# Residue replacements in a nanobody against hydrogenase maturation protease

The starting design is a nanobody (VHH) modelled against a helix near the C terminus of hydrogenase maturation protease, with its framework beside the target's tail.

Target sequence: MSGDAHGRVLVAGIGNIFLGDDAFGVEVVRRIDPAALPARADVADYGIRGVHLAYELLDRRHDTLIMVDAMPLDGPPGTLAVLEAEPGGGTGPPCLDGHGMHPQAVLHLLHTLGGDVERVLIVGCRPAAVTERMGLSEPVAAAVDEAVRLVTELVHEVLSDRGAEYASA

Starting design: EVQLVESGGGLVKPGGSLRLSCAASGFTLSNSSMAWFRQAPGKEREFVSKITVLGRTYYADSVKGRFTISRDNAKNSLYLQMNSLRAEDTAVYYCARYNYVGDDVTFIWGQGTLVTVSS

A model of the two together, with the target as the first chain:
């Protein structure tokens, strides 16, 4: 019916807000202005609720999932990176804490429920501290605005993969 | 402060080669879609090449097969290798960073580097 020529993208913030820098993904998505994203992009805070994320993917049929999460990375705390994960729940990036829902587990649950997603990207940030307290460390907090911009870039890239995107000046 | 500084322009004969460089500061270049544009005298600035965050590359038809865009994340720099240069490639070449808002795009521009292709 109302077909989507460019597909749909879900941006999912992941992490436990009570565990220091593990709140990174949640803080990033809270800072995204939905009006600053294209109409085919949904953005939401899932925290540690991986089951809710799997059911959202099943219900809404997004082509691309972008997960925003704290993760081990080379470089100093606050370093950002983009990784692509296997949609079928193969080898995924490691989780930094015990928030209980690894990206692979979400994708596995989605597959078990009869759903799929064509593409999975992860925007990761290297944490300084994952300890029982609220609030981001200084280097991770300083990376949030750049992460918002990076997520926005990725949304535009994946929505335009069906055609060339080079804007005129 | 975000800055883009181009270099490598100069005078070259038809059929020759040049490599343009763009040093970025104030942001991580690999976390942005980056492009080269050019502007010939009396003409509008036109797209030359783009590299995306995920590493996909795009080229204007007029340069495809002759120009190669690349980046070096360790040096935070963008490059344009220009081969088989022609007189119509004469222009000021600009490094640009894409800046997306909603469905719109704007650019952050460098100051440009002049490439002259002449016999």
């Amino acid at each position: 019916m109302s077909g989507d020529a460019h597909g749909r993208v879900l941006v999912a913030g992941i992490g436990n807000i009570f565990l220091g820098d593990d709140a990174f993904g949640v803080e990033v998505v809270r800072r995204i202005d939905p009006a600053a994203l294209p109409a085919r992009a949904d953005v939401a805070d899932y925290g540690i609720r991986g089951v809710h994320l799997a059911y959202e993917l099943l219900d809404r049929r997004h082509d691309t999932l972008i997960m925003v999460d704290a993760m081990p990375l080379d470089g100093p705390p606050g370093t950002l990176a983009v990784l692509e994960a296997e949609p079928g729940g193969g080898t995924g990036p490691p989780c930094l804490d015990g928030h209980g829902m690894h990206p692979q587990a979400v994708l596995h649950l989605l597959h078990t429920l009869g759903g799929d997603v064509e593409r999975v990207l992860i925007v990761g940030c290297r944490p300084a501290a994952v300890t029982e307290r609220m609030g981001l460390s200084e280097p991770v907090a300083a990376a949030v605005d750049e992460a918002v911009r990076l997520v926005t870039e990725l949304v535009h890239e994946v929505l335009s993969d069906r055609g060339a995107e080079y804007a005129s000046a | 402060e975000v800055q883009l500084v181009e270099s490598g322009g100069g005078l070259v004969k038809p059929g020759g080669s040049l490599r343009l460089s763009c040093a970025a500061s104030g942001f991580t270049l690999s976390n942005s879609s980056m492009a080269w544009f050019r502007q010939a005298p009396g003409k509008e600035r036109e797209f030359v090449s783009k590299i995306t965050v995920l590493g996909r590359t795009y080229y204007a038809d007029s340069v495809k097969g002759r120009f190669t865009i690349s980046r070096d994340n360790a040096k935070n720099s963008l490059y344009l290798q220009m081969n088989s240069l022609r007189a119509e490639d004469t222009a000021v070449y600009y490094c640009a960073r894409y800046n997306y808002v909603g469905d719109d795009v704007t650019f952050i521009w460098g100051q440009g580097t002049l490439v002259t292709v002449s016999s």

Numbering is sequential along each chain and follows no antibody scheme. CDR1 meets target Arg149, Leu150 and Glu153. CDR2 lies against target Leu121, Leu154 and Glu157 and forms salt bridges to Asp161 and Glu165, while CDR3 reaches target His156 and Ala36. All structures and effects described here are computed from predicted complexes and their interfaces, not measured. Each step modifies the working design, the best so far.

Step 1. When leucine is put in place of Asn31 and alanine in place of Val105, predicted affinity falls sharply. Asn31 touches target Leu150 and hydrogen-bonds to Arg149 through its backbone, whereas Val105 has no stable contact. The variant cannot be placed reliably, so its contacts offer no explanation.

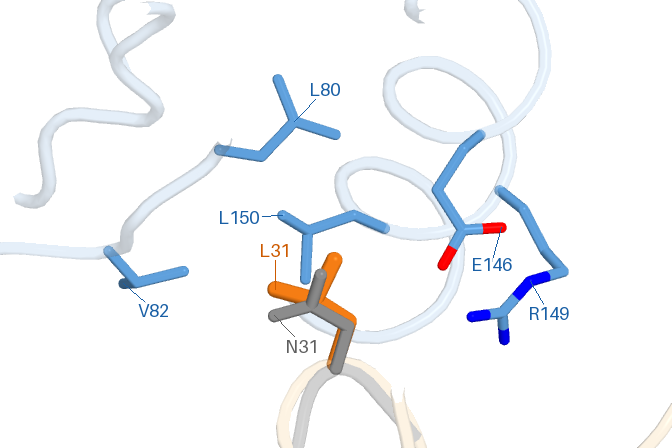
Leucine (orange) in place of Asn31 (gray), overlaid on the earlier pose, with target Leu80, Arg149 and Leu150 in blue. Each close-up shows one of several predicted models, with close polar atoms joined by dashes; the text goes by what most predictions agree on, which may be fewer bonds.

Step 2. If tyrosine is put in place of Arg97 and threonine in place of Tyr100, binding is expected to be severely compromised. Arg97 sits near the like-charged target Arg149, and Tyr100 rests against target Glu153 and His156. No dependable complex emerges; losing the ring at position 100 may outweigh any relief of repulsion.

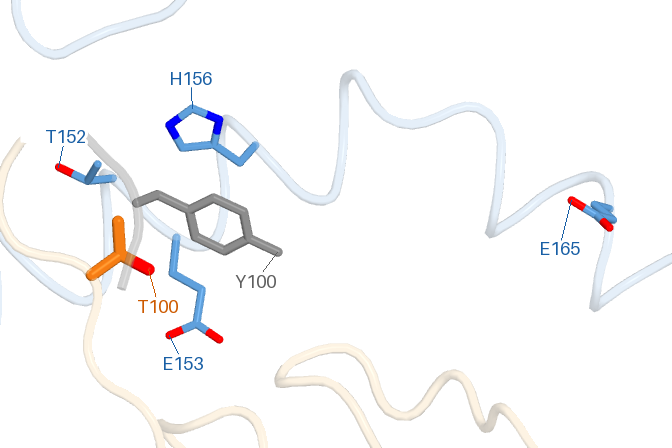
Threonine in place of Tyr100, with target Glu153 and His156.

Step 3. Here tyrosine in place of Leu54 and asparagine in place of Asp103 are examined. Predicted binding is greatly diminished. Leu54 nestles against target Leu121, Leu154 and Glu157, while Asp103 only grazes target Pro38 and Ala39. A bulky, polar-tipped ring may fit poorly between the leucines, but the pose is uncertain and neither replacement is isolated.

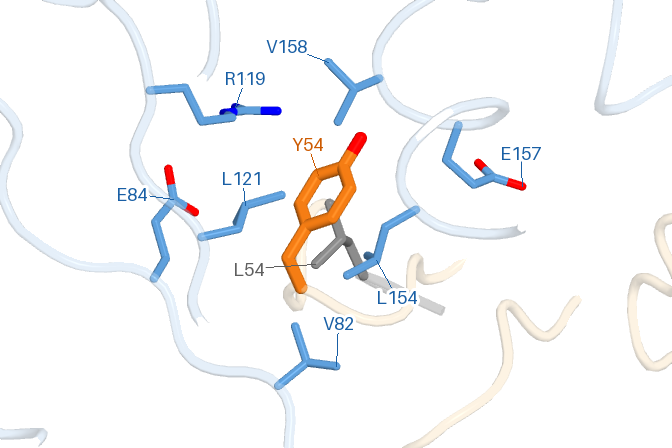
Tyrosine in place of Leu54, with target Leu121, Leu154 and Glu157.

Step 4. With arginine in place of Leu54 and asparagine in place of Gly102, the binder is predicted to grip far worse. Arginine would bring charge into a nonpolar contact, and asparagine could disturb the backbone hydrogen bonds from Gly102 to target Ala36 and His156. Without a credible pose, both explanations remain tentative.

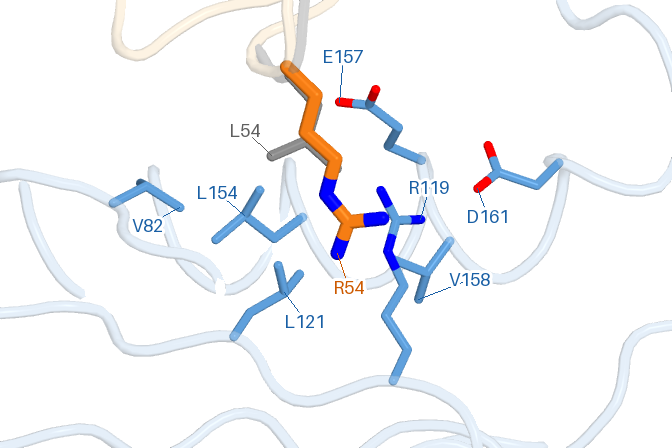
Arginine in place of Leu54, overlaid on the earlier pose, with target Arg119, Leu121 and Leu154.

Step 5. When isoleucine is put in place of Leu54 and phenylalanine in place of Tyr100, computed affinity falls steeply. Both replacements are conservative, one moving a branch and the other removing a hydroxyl, yet the binder finds no convincing placement. Fine side-chain detail appears to matter at one or both positions.

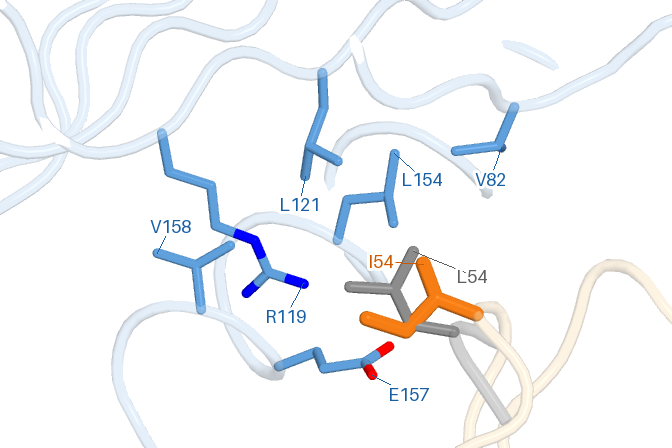
Isoleucine in place of Leu54, with target Leu121, Leu154 and Glu157.

Step 6. If methionine is put in place of Tyr58 and histidine in place of Gly102, binding is expected to be essentially untouched. The binder shifts, and Met58 meets target Glu165 instead of Ala164. His102 leans on target Ala36 without glycine's hydrogen bonds, and binder Phe47 leaves target Tyr166. A new hydrogen bond from Asn31 to the target Leu80 backbone and a salt bridge from Arg97 to target Glu146 may compensate. Neither replacement is kept.

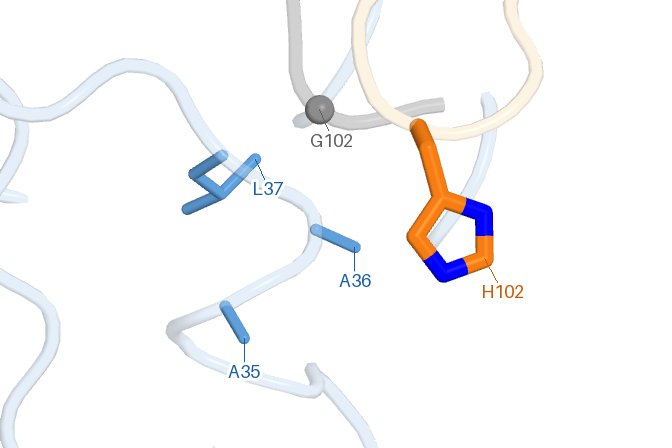
Histidine in place of Gly102, with target Ala35, Ala36 and Leu37.

Step 7. Here glycine in place of Asp104 is examined. Modelled binding is about the same. The aspartate has no consistent partner, and glycine merely brushes target His156, suggesting a peripheral position. Binder Asn31 loses its backbone hydrogen bond to target Arg149 at little apparent cost. The starting design remains the working design.

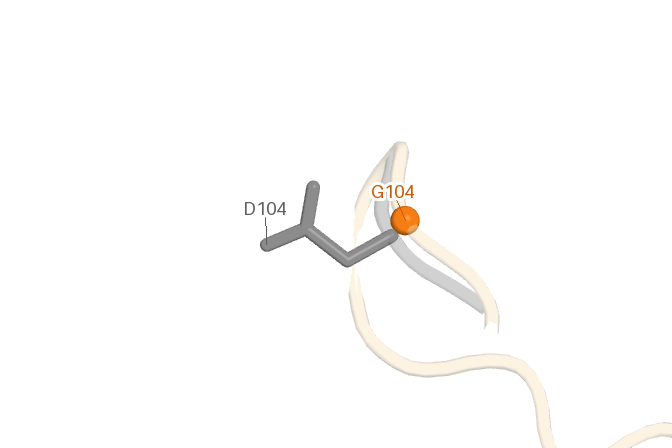
Glycine in place of Asp104, with no target residue near enough to draw.

Step 8. With glutamate in place of Asn31 and tryptophan in place of Gly102, the modelled grip is much weaker. Glutamate would put a charge beside target Leu150, and tryptophan would add great bulk where the binder backbone approaches target Ala36. Either could be responsible, as the new arrangement is unresolved.

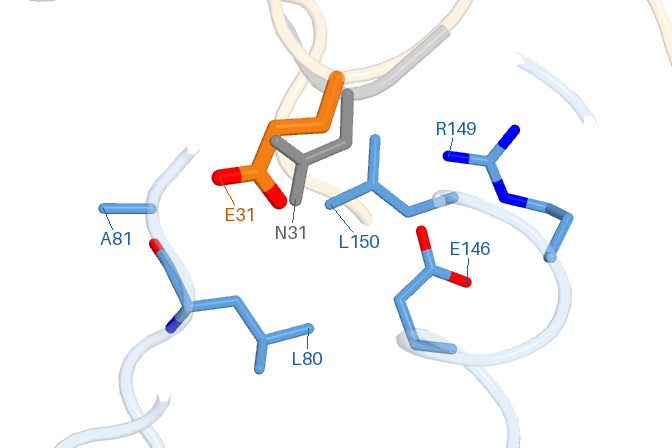
Glutamate in place of Asn31, with target Glu146, Arg149 and Leu150.

Step 9. When glutamate is put in place of both Ser32 and Lys50, predicted affinity drops markedly. Ser32 hydrogen-bonds to target Arg149, and Lys50 pairs with target Glu165. Reversing the lysine's charge plausibly turns attraction into repulsion, although no trustworthy pose supports this and Glu32 may contribute.

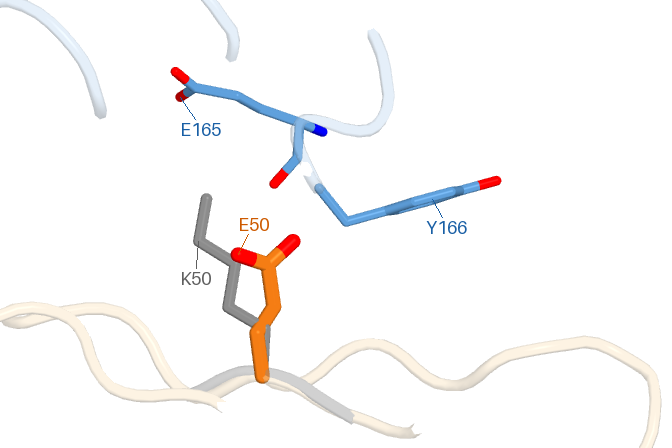
Glutamate in place of Lys50, overlaid on the earlier pose, with target Glu165 and Tyr166.

Step 10. If phenylalanine alone is put in place of Leu54, binding is expected to be badly compromised. This single change leaves the complex poorly defined. Since phenylalanine is also hydrophobic, the site formed by target Leu121, Leu154 and Glu157 seems to select for shape as well.

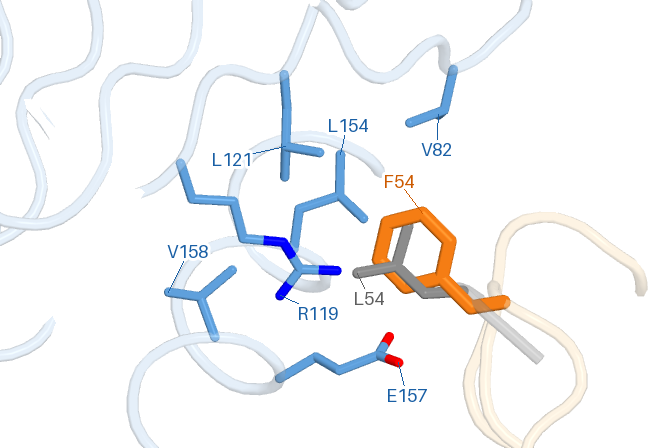
Phenylalanine in place of Leu54, with target Leu121, Leu154 and Glu157.

Step 11. Here leucine in place of Asn31 and aspartate in place of Asn99 are examined. Predicted binding is enhanced. Leu31 keeps the asparagine's contacts and adds nonpolar packing against target Leu80. Position 99, previously unengaged, forms a salt bridge with target Arg149 despite the nearby Glu153, while binder Lys50 loses its bridge to target Glu165. Leu31 also features in step 1, so the accompanying replacement evidently matters. Both changes enter the working design.

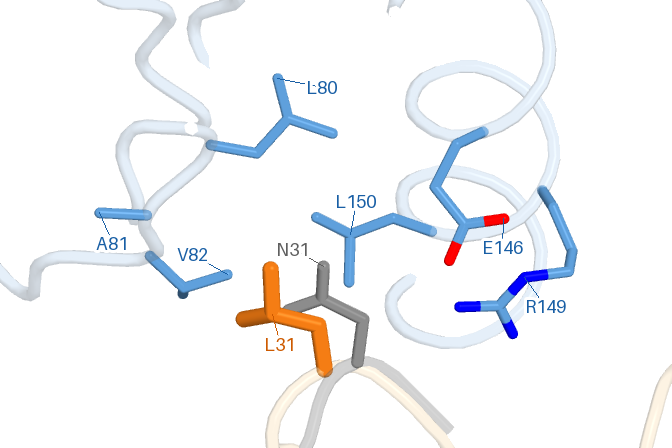
Leucine in place of Asn31, with target Leu80, Arg149 and Leu150.

Step 12. With glutamate in place of Ser32 and serine in place of Arg97, the binder is predicted to grip far worse. Glu32 trades a hydrogen bond for a salt bridge with target Arg149, but lies close to target Glu146 and Glu153. Ser97 avoids the arginine's repulsion and makes no lasting contact. The crowding of acids may cost more than the bridge returns, or Arg97 may have a structural role.

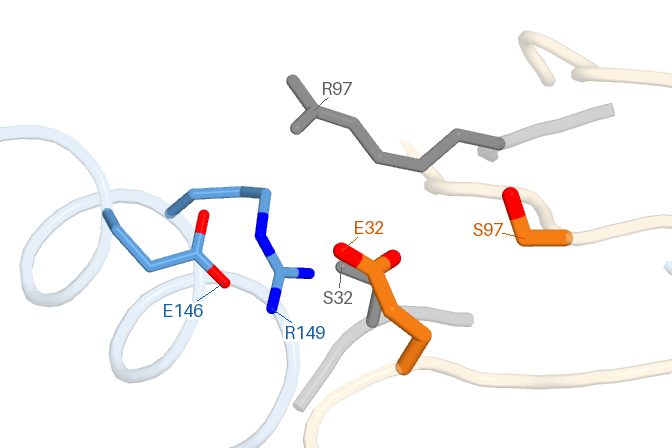
Glutamate in place of Ser32 and serine in place of Arg97, with target Glu146 and Arg149.

Step 13. When tyrosine is put in place of Val101, computed affinity rises. Valine has no regular partner, whereas tyrosine lies against target Ala35 and Ala36 and hydrogen-bonds to Asp33. A ring with a polar tip probably suits these small residues bordered by an acid. Binder Thr28 also gains hydrogen bonds to target Glu146, and Tyr58 meets target Tyr166, although Leu31 loses its backbone bond to target Arg149. Tyr101 is carried forward.

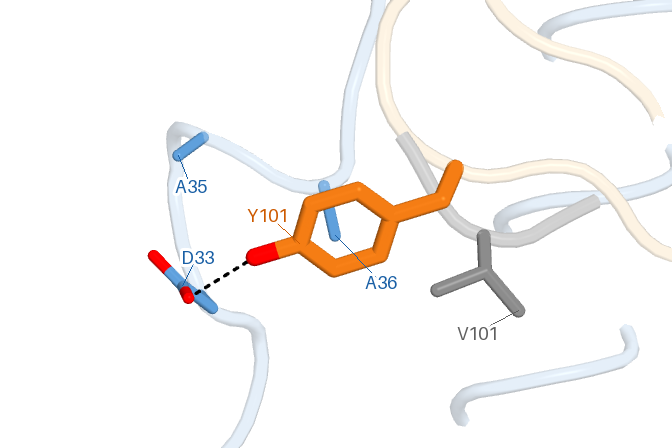
Tyrosine in place of Val101, with target Asp33, Ala35 and Ala36.

Step 14. If arginine is put in place of Leu54 and phenylalanine in place of Gly102, binding is expected to suffer greatly. As in step 4, no reliable pose results. Packing against target Leu121 and Leu154, the backbone's approach to target Ala36, or both may be disrupted.

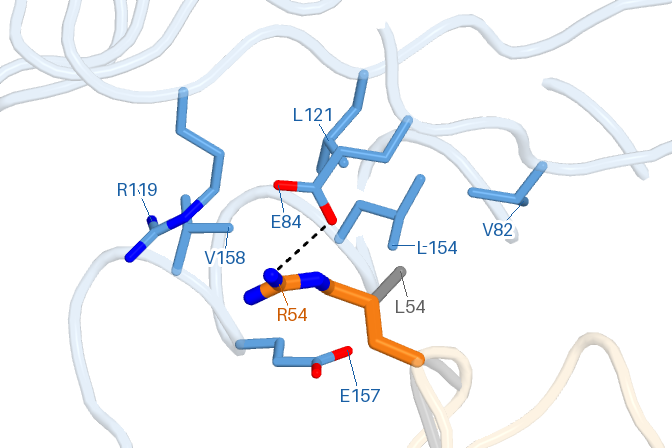
Arginine in place of Leu54, with target Arg119, Leu121 and Leu154.

Step 15. Here phenylalanine in place of Leu31 and glutamate in place of Asp103 are examined. Modelled binding is enhanced. Phe31 retains contact with target Leu80 and Leu150 and extends to Glu146. Glu103, one methylene longer than aspartate, settles against target Pro38 and hydrogen-bonds to the Ala39 backbone. Binder Lys50 regains target Glu165, while Val53 leaves target Leu150. Greater reach at either replaced position could explain the gain, and both replacements are kept.

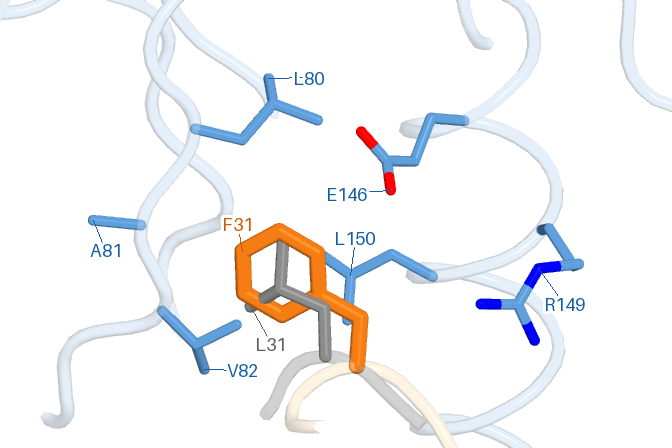
Phenylalanine in place of Leu31, with target Leu80, Glu146 and Leu150.

Step 16. With phenylalanine in place of Leu54 and serine in place of Arg56, the predicted grip is far weaker. The ring additionally reaches target Arg119 and Val158, but binder positions 52, 53 and 54 all lose their hydrogen bonds to target Glu157. The salt bridges to target Asp161 and Glu165, from Arg56 and Lys50 respectively, also disappear. Extra packing apparently cannot offset these polar losses.

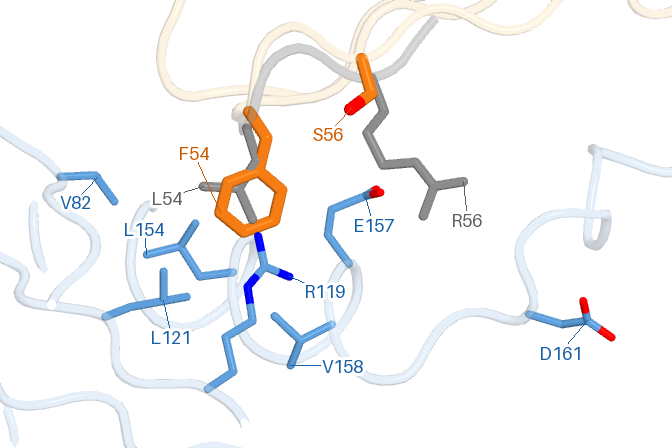
Phenylalanine in place of Leu54 and serine in place of Arg56, with target Arg119, Glu157 and Asp161.

Step 17. When isoleucine is put in place of Tyr58, predicted affinity holds. In the working design, Tyr58 only skims target Asp161, whereas isoleucine rests against target Tyr166. This contact seems to add little, and the replacement is not adopted.

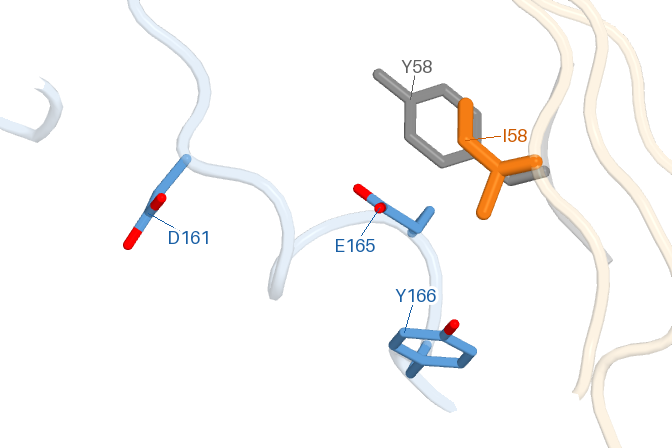
Isoleucine in place of Tyr58, with target Asp161, Glu165 and Tyr166.

The best design overall comes from step 15. It carries Phe31, Asp99, Tyr101 and Glu103, has a confidently modelled interface, and is predicted to bind far better than the starting design.

Final design: EVQLVESGGGLVKPGGSLRLSCAASGFTLSFSSMAWFRQAPGKEREFVSKITVLGRTYYADSVKGRFTISRDNAKNSLYLQMNSLRAEDTAVYYCARYDYYGEDVTFIWGQGTLVTVSS

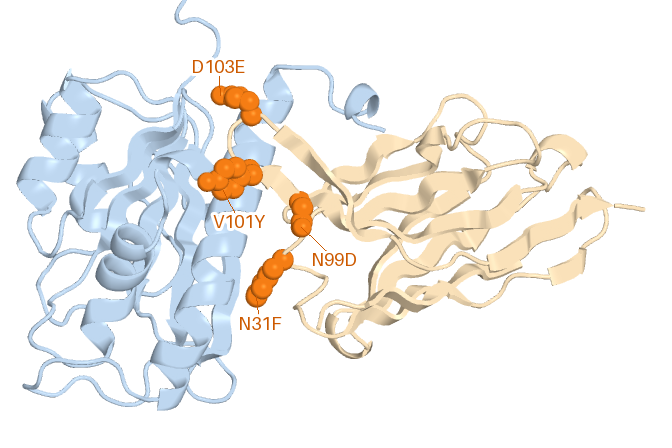
The final complex, with the target pale blue, the binder pale orange and side chains that differ from the start as orange spheres.

The predictions favor an intact CDR2 core: leucine at 54 against target Leu121 and Leu154, hydrogen bonds from positions 52 to 54 to target Glu157, and basic residues at 50 and 56 facing target Glu165 and Asp161. They also favor retaining Ser32 beside target Arg149, and Tyr100 and Gly102 beside target His156. Around this core, the clearest gain is tyrosine at 101. A large nonpolar residue at 31, aspartate at 99 and glutamate at 103 are supported only in combination, and the salt bridge from Asp99 is absent from the final model.

The changes to avoid are replacements of Leu54, since every variant carrying one fares much worse, and, on evidence from paired replacements only, acids at 31, 32 or 50 and loss of Arg97 or Tyr100. Binder positions 58 and 104 accept the replacements tried, with no predicted benefit.